Fitting a minibinder to holo-[acyl-carrier-protein] synthase

An exposed β-sheet that mixes small hydroxyl groups with large hydrophobic side chains poses a chemical problem: a binder must cover the nonpolar surface without stranding polar groups that would otherwise bond to water. Holo-[acyl-carrier-protein] synthase from Sphingobacteriaceae presents such a site to a three-helix, 71-residue minibinder. The structures and binding effects described here, however reasonable, are computed rather than measured.

Target sequence: MMKNDILNIPDGLIIQGHTHVGNDLVFIPDFQKSLTEDFKRKVYTSNELAYCERFDDSIIRYASTWAAKEAVYKALKQFDPSAISWKKIEISREKIAGKPAAIIHGQKLNYTISLSISHDGEYAWAIALLMPGI

Starting binder: STREEISVKLAKKHEKDIYAMVAEGEITTKTAYIAFQPMKDSFPDNKLFVKAIDPVLAELRARRAAEEAAQ

This is the structural model for those sequences.
């Protein structure tokens, strides 16, 4: 099988497939300039605020949570152009080092969401997979 | 260079998470491949990132081929 043929299959699945992928890379110093109390109030749920504020380095948690929200949003907008508030895309971390989850509140679509979130140095990066449910 | 080194570390963390999702049956190898290919396409000029991702894509391709042969 030619390498080009293999690479084309995933591209066709993204366009016509049922799984949607979003990713977002956040440069933390630039993000920090946007992280006002008003931004926190408009964007984050109370659960997300509580999680982020448990850490001395809370800016990293806010940035990685934002990257995750953006990744989910980008994947969602590939098939649903309707407006959605950032609070409707909730990132849940039950444990400090546990597996993150995403919840889209008010969403009727039967999708499951898988998340991967990472940070190092001045960057946070998230990948979201929206897959059709069974 | 620092951005390149960080991107490699981040890619490795995502690789670990995605492989764990495959191992747990949360996602298929096909879905894992879909997750990584656009990341490579987004950073074509980052040689360290491409070098980190190419083996992942090759491994996922091989797993998928083995799964198809076993059906």
């Amino acid at each position: 099988m030619m390498k080009n043929d293999i690479l084309n299959i995933p591209d066709g699945l993204i366009i016509q497939g049922h799984t949607h992928v979003g990713n977002d890379l956040v440069f933390i110093p630039d993000f920090q300039k946007s992280l006002t109390e008003d931004f926190k109030r408009k964007v984050y749920t109370s659960n997300e605020l509580a999680y982020c504020e448990r850490f001395d380095d809370s800016i990293i948690r806010y940035a990685s949570t934002w990257a995750a929200k953006e990744a989910v949003y980008k994947a969602l907008k590939q098939f649903d152009p309707s407006a959605i508030s950032w609070k409707k895309i909730e990132i849940s971390r039950e444990k400090i080092a546990g597996k993150p989850a995403a919840i889209i509140h008010g969403q009727k679509l039967n999708y499951t969401i898988s998340l991967s979130i990472s940070h190092d140095g001045e960057y946070a990066w998230a990948i979201a997979l929206l897959m059709p449910g069974i | 260079s620092t951005r390149e080194e960080i991107s490699v570390k981040l890619a490795k963390k995502h690789e670990k998470d995605i492989y764990a999702m495959v191992a747990e049956g949360e996602i298929t190898t096909k879905t894992a491949y879909i997750a990584f290919q656009p990341m490579k396409d987004s950073f074509p000029d980052n040689k360290l990132f491409v070098k980190a991702i190419d083996p992942v894509l090759a491994e996922l391709r091989a797993r998928r081929a083995a799964e198809e042969a076993a059906q």

Each variant changes the binder and is compared with the parent sequence, the best design up to that point.

The first variant combines H14Y and E26R. In helix 1, H14 hydrogen-bonds to target S116, S118 and the W125 backbone, while loop residue E26 forms a salt bridge with target K99 and a hydrogen bond with S114. Predicted binding is far weaker, and no reliable pose emerges. Tyrosine may disrupt the polar network and arginine may repel K99, but their effects cannot be separated.

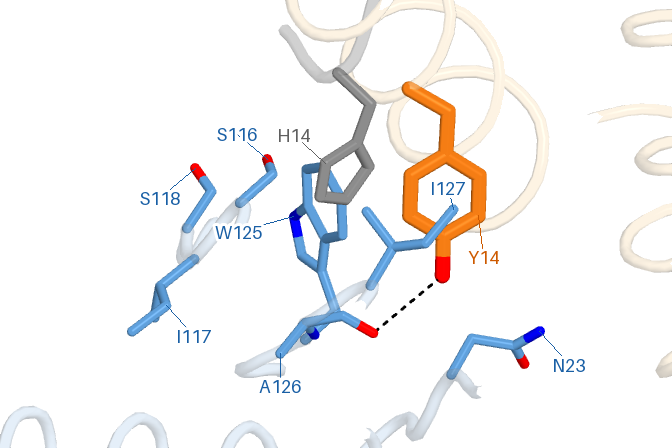
H14Y beside target S116, S118 and W125, with the old side chain gray, the new one orange and target residues blue. Only one of the repeated predictions is pictured each time, with dashes for its possible hydrogen bonds; a bond that most other predictions lack is treated as absent in the text.

Next come L10M and I27A. L10 of helix 1 rests against target S118, H119, D120 and W125, and loop residue I27 against target L129 and M131. This pair underperforms in silico. Its placement is uncertain, though a poorer fit by methionine or lost packing at alanine could be responsible.

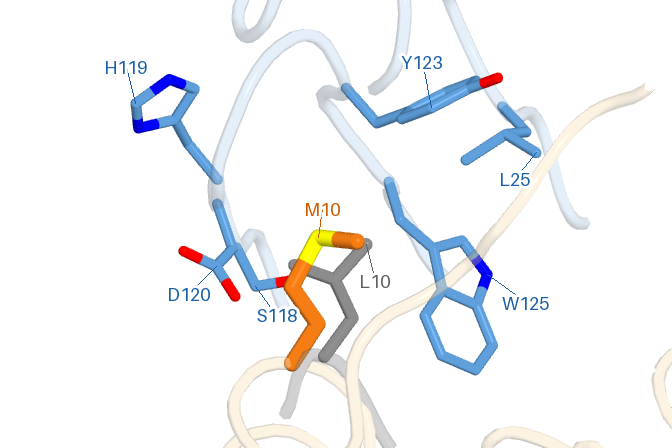
L10M near target S118, H119, D120 and W125.

K30R and R61K both preserve positive charge. K30 in helix 2 has no steady partner, whereas R61 in helix 3 touches target I6. Predicted affinity is about the same. Neither new residue holds a contact, and binder T31 loses target M131, suggesting that the lost contacts contribute little here.

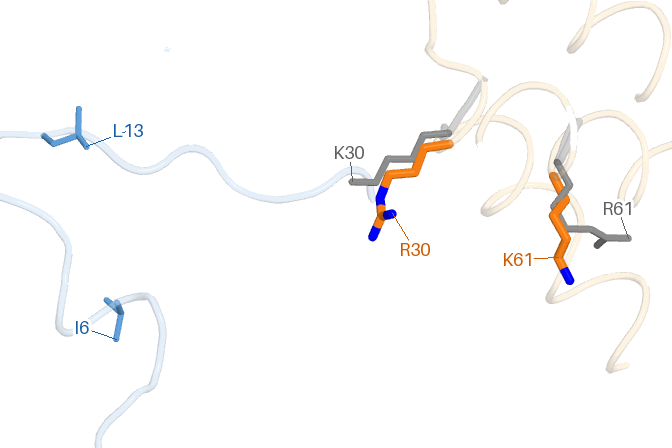
K30R and R61K with target I6 and L13.

L10V shortens the leucine lying against target S118, H119, D120 and W125. The variant is predicted to bind worse and has no dependable pose. Valine may lack the necessary reach, and its β-branching suits a helix less well.

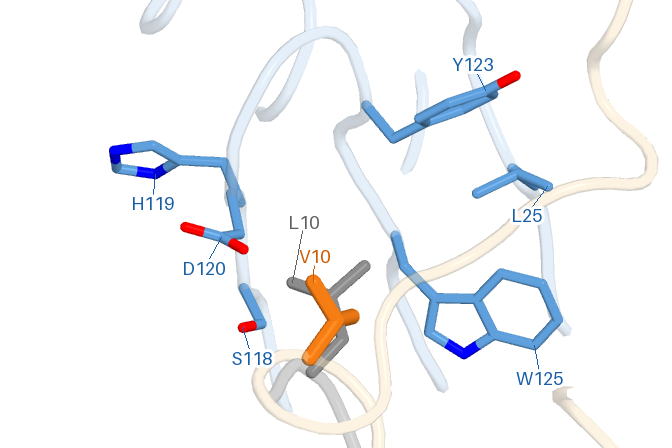
L10V among target S118, H119, D120 and W125.

H14N replaces the histidine bonded to target S116 and S118, while Y33L replaces a helix 2 tyrosine that only grazes target I6 and L7. The calculation disfavors the pair. With no trustworthy pose, the contacts cannot show which change is responsible.

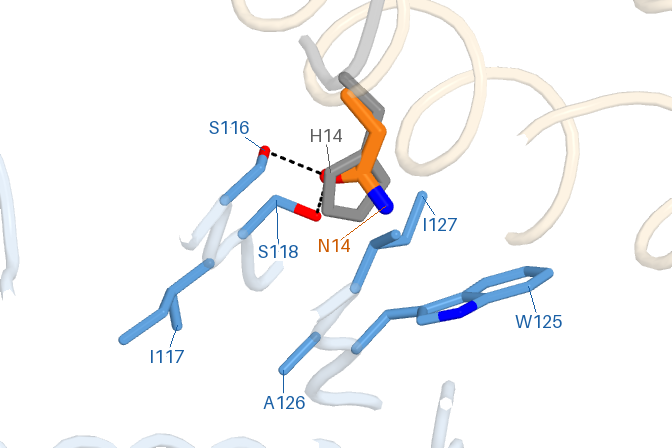
H14N, made alongside Y33L, with target S116, S118 and W125.

H14N alone isolates the histidine, which also packs against target I117, W125, A126 and I127. Predicted affinity is lower and the pose again uncertain, so this change suffices for a loss. Asparagine can form hydrogen bonds, but probably cannot reproduce the ring's combination of bonding geometry and packing.

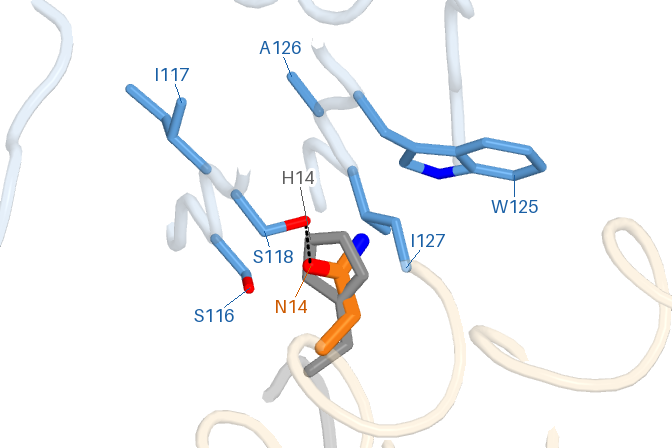
H14N alone, with target S116, I117, S118, W125, A126 and I127.

I6M alters a helix 1 residue that lies against target D120 and Y123. Predicted binding is essentially unchanged. Methionine keeps both partners and reaches target G121, apparently to little benefit, and the starting binder remains the parent sequence.

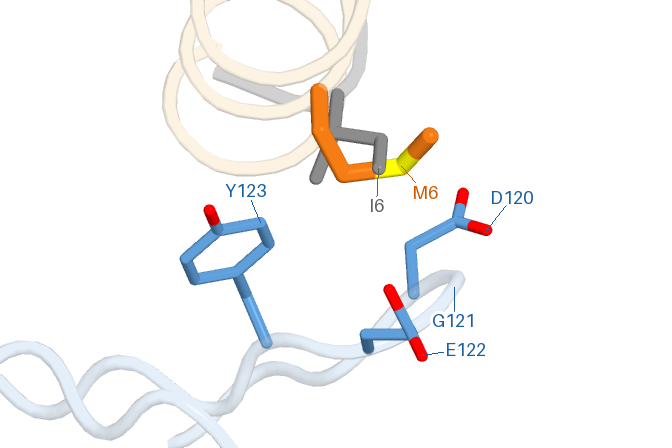
I6M beside target D120, G121, E122 and Y123.

In helix 3, F49L replaces a phenylalanine that touches target W125. The variant is predicted to bind far better and becomes the parent sequence. Leucine touches the same tryptophan, so the contacts do not explain the gain. Perhaps the smaller side chain lets the helices settle more comfortably onto the sheet.

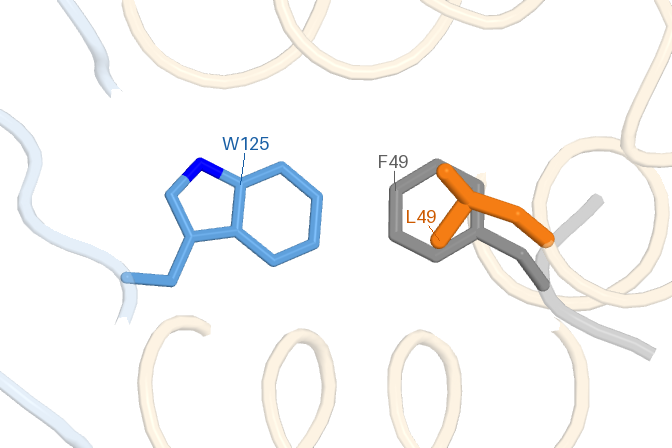
F49L next to target W125.

R3K and L10F both fall in helix 1, where R3 contacts target Y123 and L10 now contacts Y123 alongside its earlier partners. Predicted affinity is much lower. K3 scarcely reaches Y123, while F10 adds target L25. Binder K9 gains a salt bridge to target D120, but binder K13 loses its own, and binder K13 and H14 lose hydrogen bonds to the target backbone. The bulky ring may displace the helix, although R3K could also contribute.

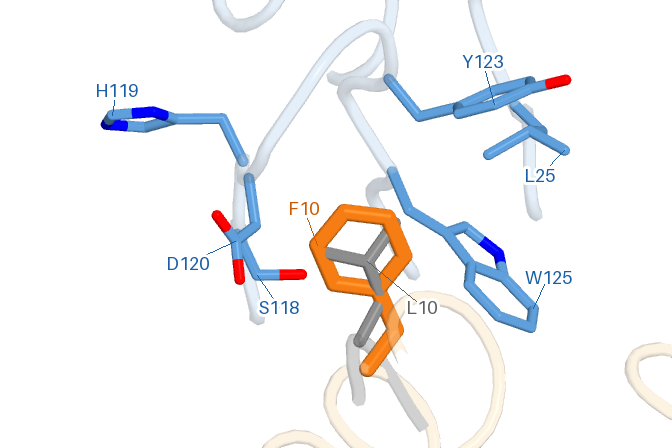
L10F with target L25, D120, Y123 and W125.

I27W enlarges the loop residue that sits against target L129 and M131. The calculation strongly disfavors it. Tryptophan keeps L129 and hydrogen-bonds to target S114, but gives up M131, while binder D17 and M21 lose their packing against target S116 and S114, respectively. The indole seems to gain its bond at its neighbors' expense.

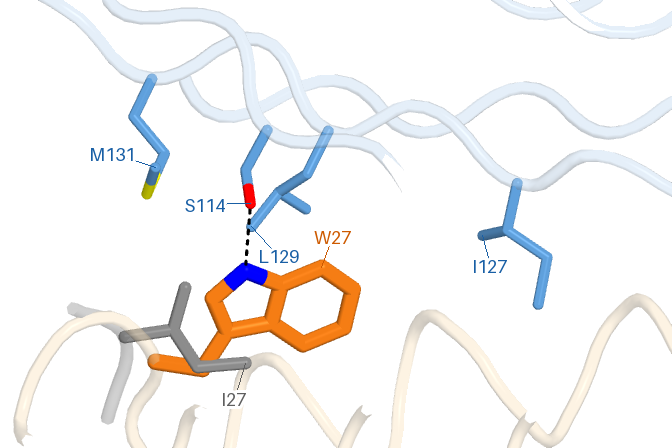
I27W with target S114, I127, L129 and M131.

S7L and T31Q alter separate helices. S7 in helix 1 only brushes target W125, and T31 in helix 2 meets target L129 and M131. The pair outperforms the parent sequence in silico, and both changes carry forward. Binder L7 packs against target L25 and W125, while Q31 keeps M131 and hydrogen-bonds to target T19, although binder I27 loses L129. Added hydrophobic burial, the new hydrogen bond or both may account for the gain.

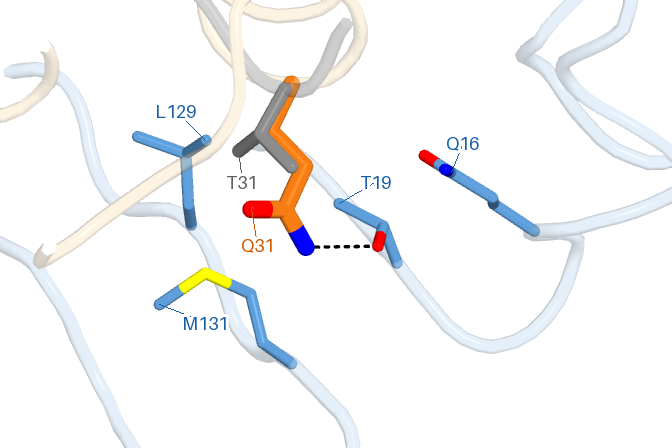
T31Q among target Q16, T19, L129 and M131.

R64I removes a charge from a helix 3 position with no lasting target contact. Predicted affinity holds about level. Isoleucine likewise finds no partner, which probably explains the indifference, and the change is not kept.

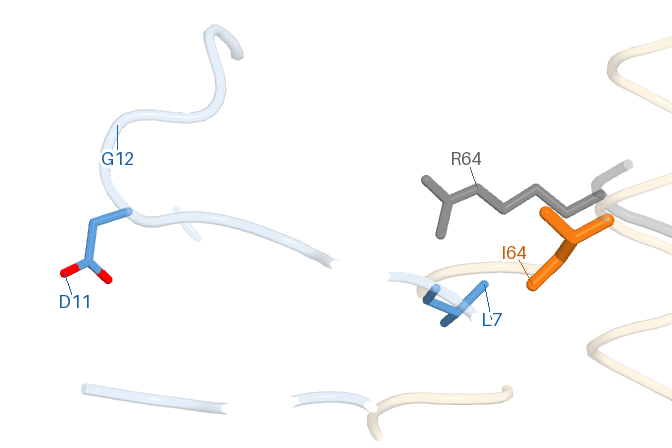
R64I with target L7, D11 and G12.

P38N replaces a helix 2 proline resting on target V21. Predicted binding is stronger, and N38 joins the parent sequence. Asparagine preserves the packing and adds hydrogen bonds to the V21 backbone and target N23. These bonds may help, as may removing proline, which lacks the amide hydrogen used in helical bonding.

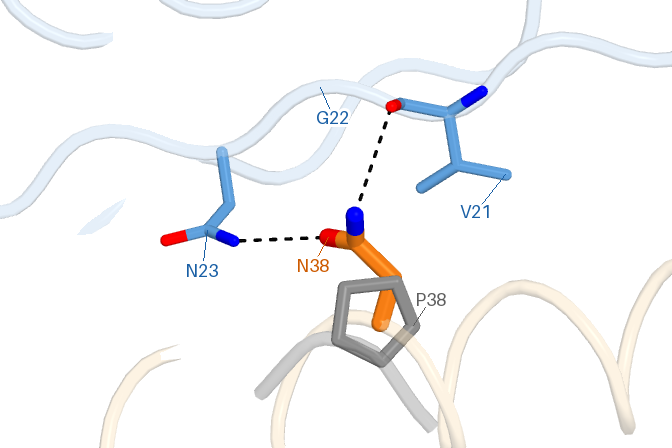
P38N beside target V21, G22 and N23.

N38I puts a hydrocarbon side chain in place of the asparagine bonded to target V21 and N23. The calculation has no clear preference, so N38 stays. Isoleucine packs against V21 without either hydrogen bond, and binder H14 loses contact with target A126. Either nonpolar packing compensates, or the earlier gain owes more to removing proline than to adding bonds.

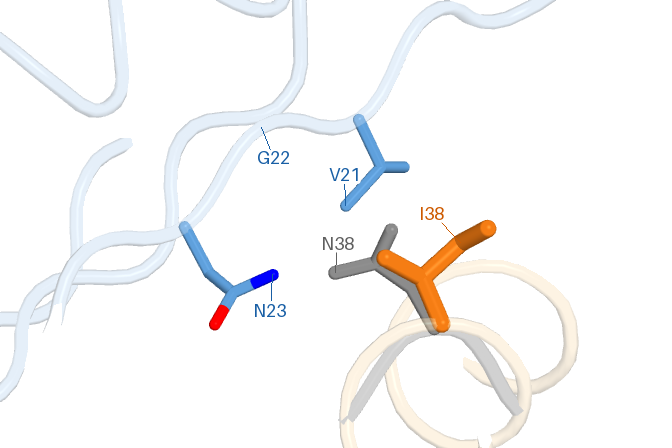
N38I beside target V21, G22 and N23.

N38W exchanges the same asparagine, with its bonds to target V21 and N23, for a large aromatic group. This variant is predicted to bind about as well and is not retained. Tryptophan touches target V21 and Q78, while binder I34 loses V21. The position appears to tolerate very different replacements for proline.

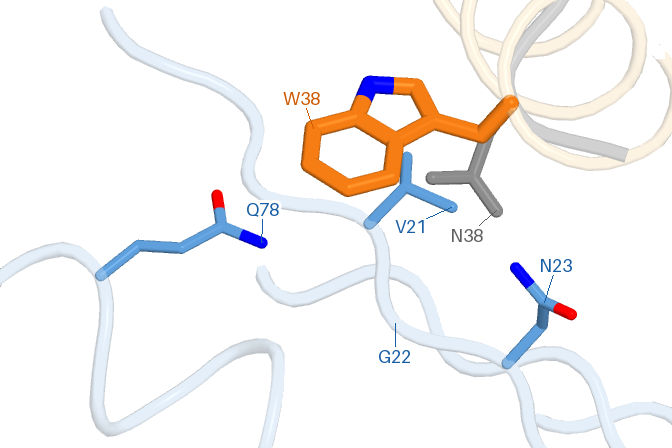
N38W with target V21, N23 and Q78.

K9H changes a helix 1 lysine that makes only glancing contact with target D120. Predicted affinity is similar, and the parent sequence stands. Histidine hydrogen-bonds to D120, but such a bond may offer little over one to water.

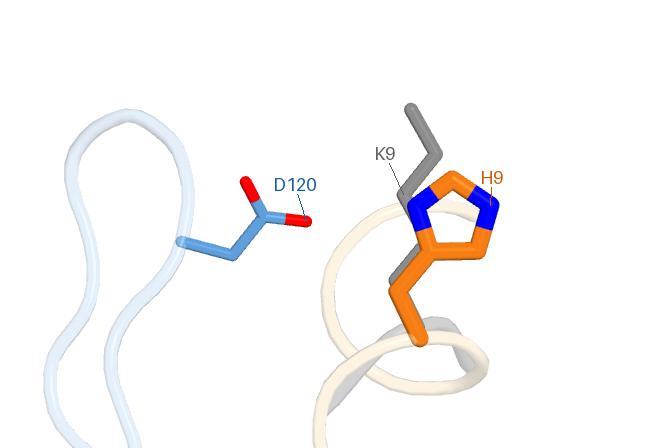
K9H next to target D120.

The best design carries S7L, T31Q, P38N and F49L. It is predicted to bind far better than the starting binder, with a confidently modelled interface.

Final binder: STREEILVKLAKKHEKDIYAMVAEGEITTKQAYIAFQNMKDSFPDNKLLVKAIDPVLAELRARRAAEEAAQ

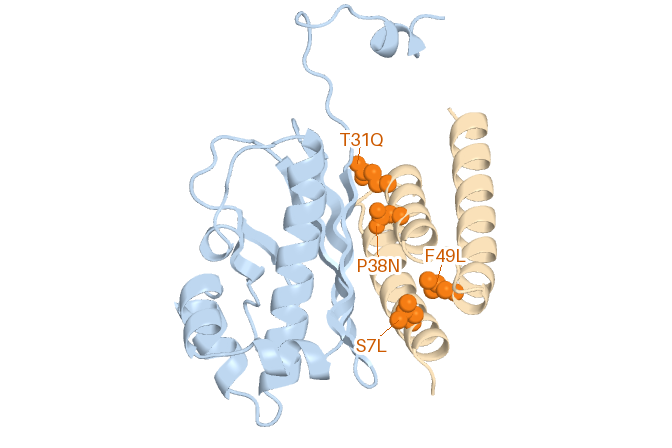
The final complex, with the target pale blue, the binder pale orange and the side chains changed by S7L, T31Q, P38N and F49L as orange spheres.

The predictions favor a binder that surrounds target W125 with well-fitted hydrophobic side chains while satisfying the neighboring serines. On the binder, leucines at 10 and 49 supply that packing alongside M39 and F43, and histidine at 14 bonds to target S116 and S118. Binder K13 and E26 pair with target D120 and K99, though neither is tested alone. Leucine at 7 and glutamine at 31 are favored as a pair, while position 38 accepts asparagine, isoleucine or tryptophan about equally.

The calculations argue against valine at binder position 10, asparagine at 14, tryptophan at 27, proline at 38 and phenylalanine at 49, and are largely indifferent to the changes tried at 6, 9, 30, 61 and 64. Above all, they favor side chains sized to preserve the contacts of helix 1 along the sheet over bulkier ones that add a contact while disturbing others.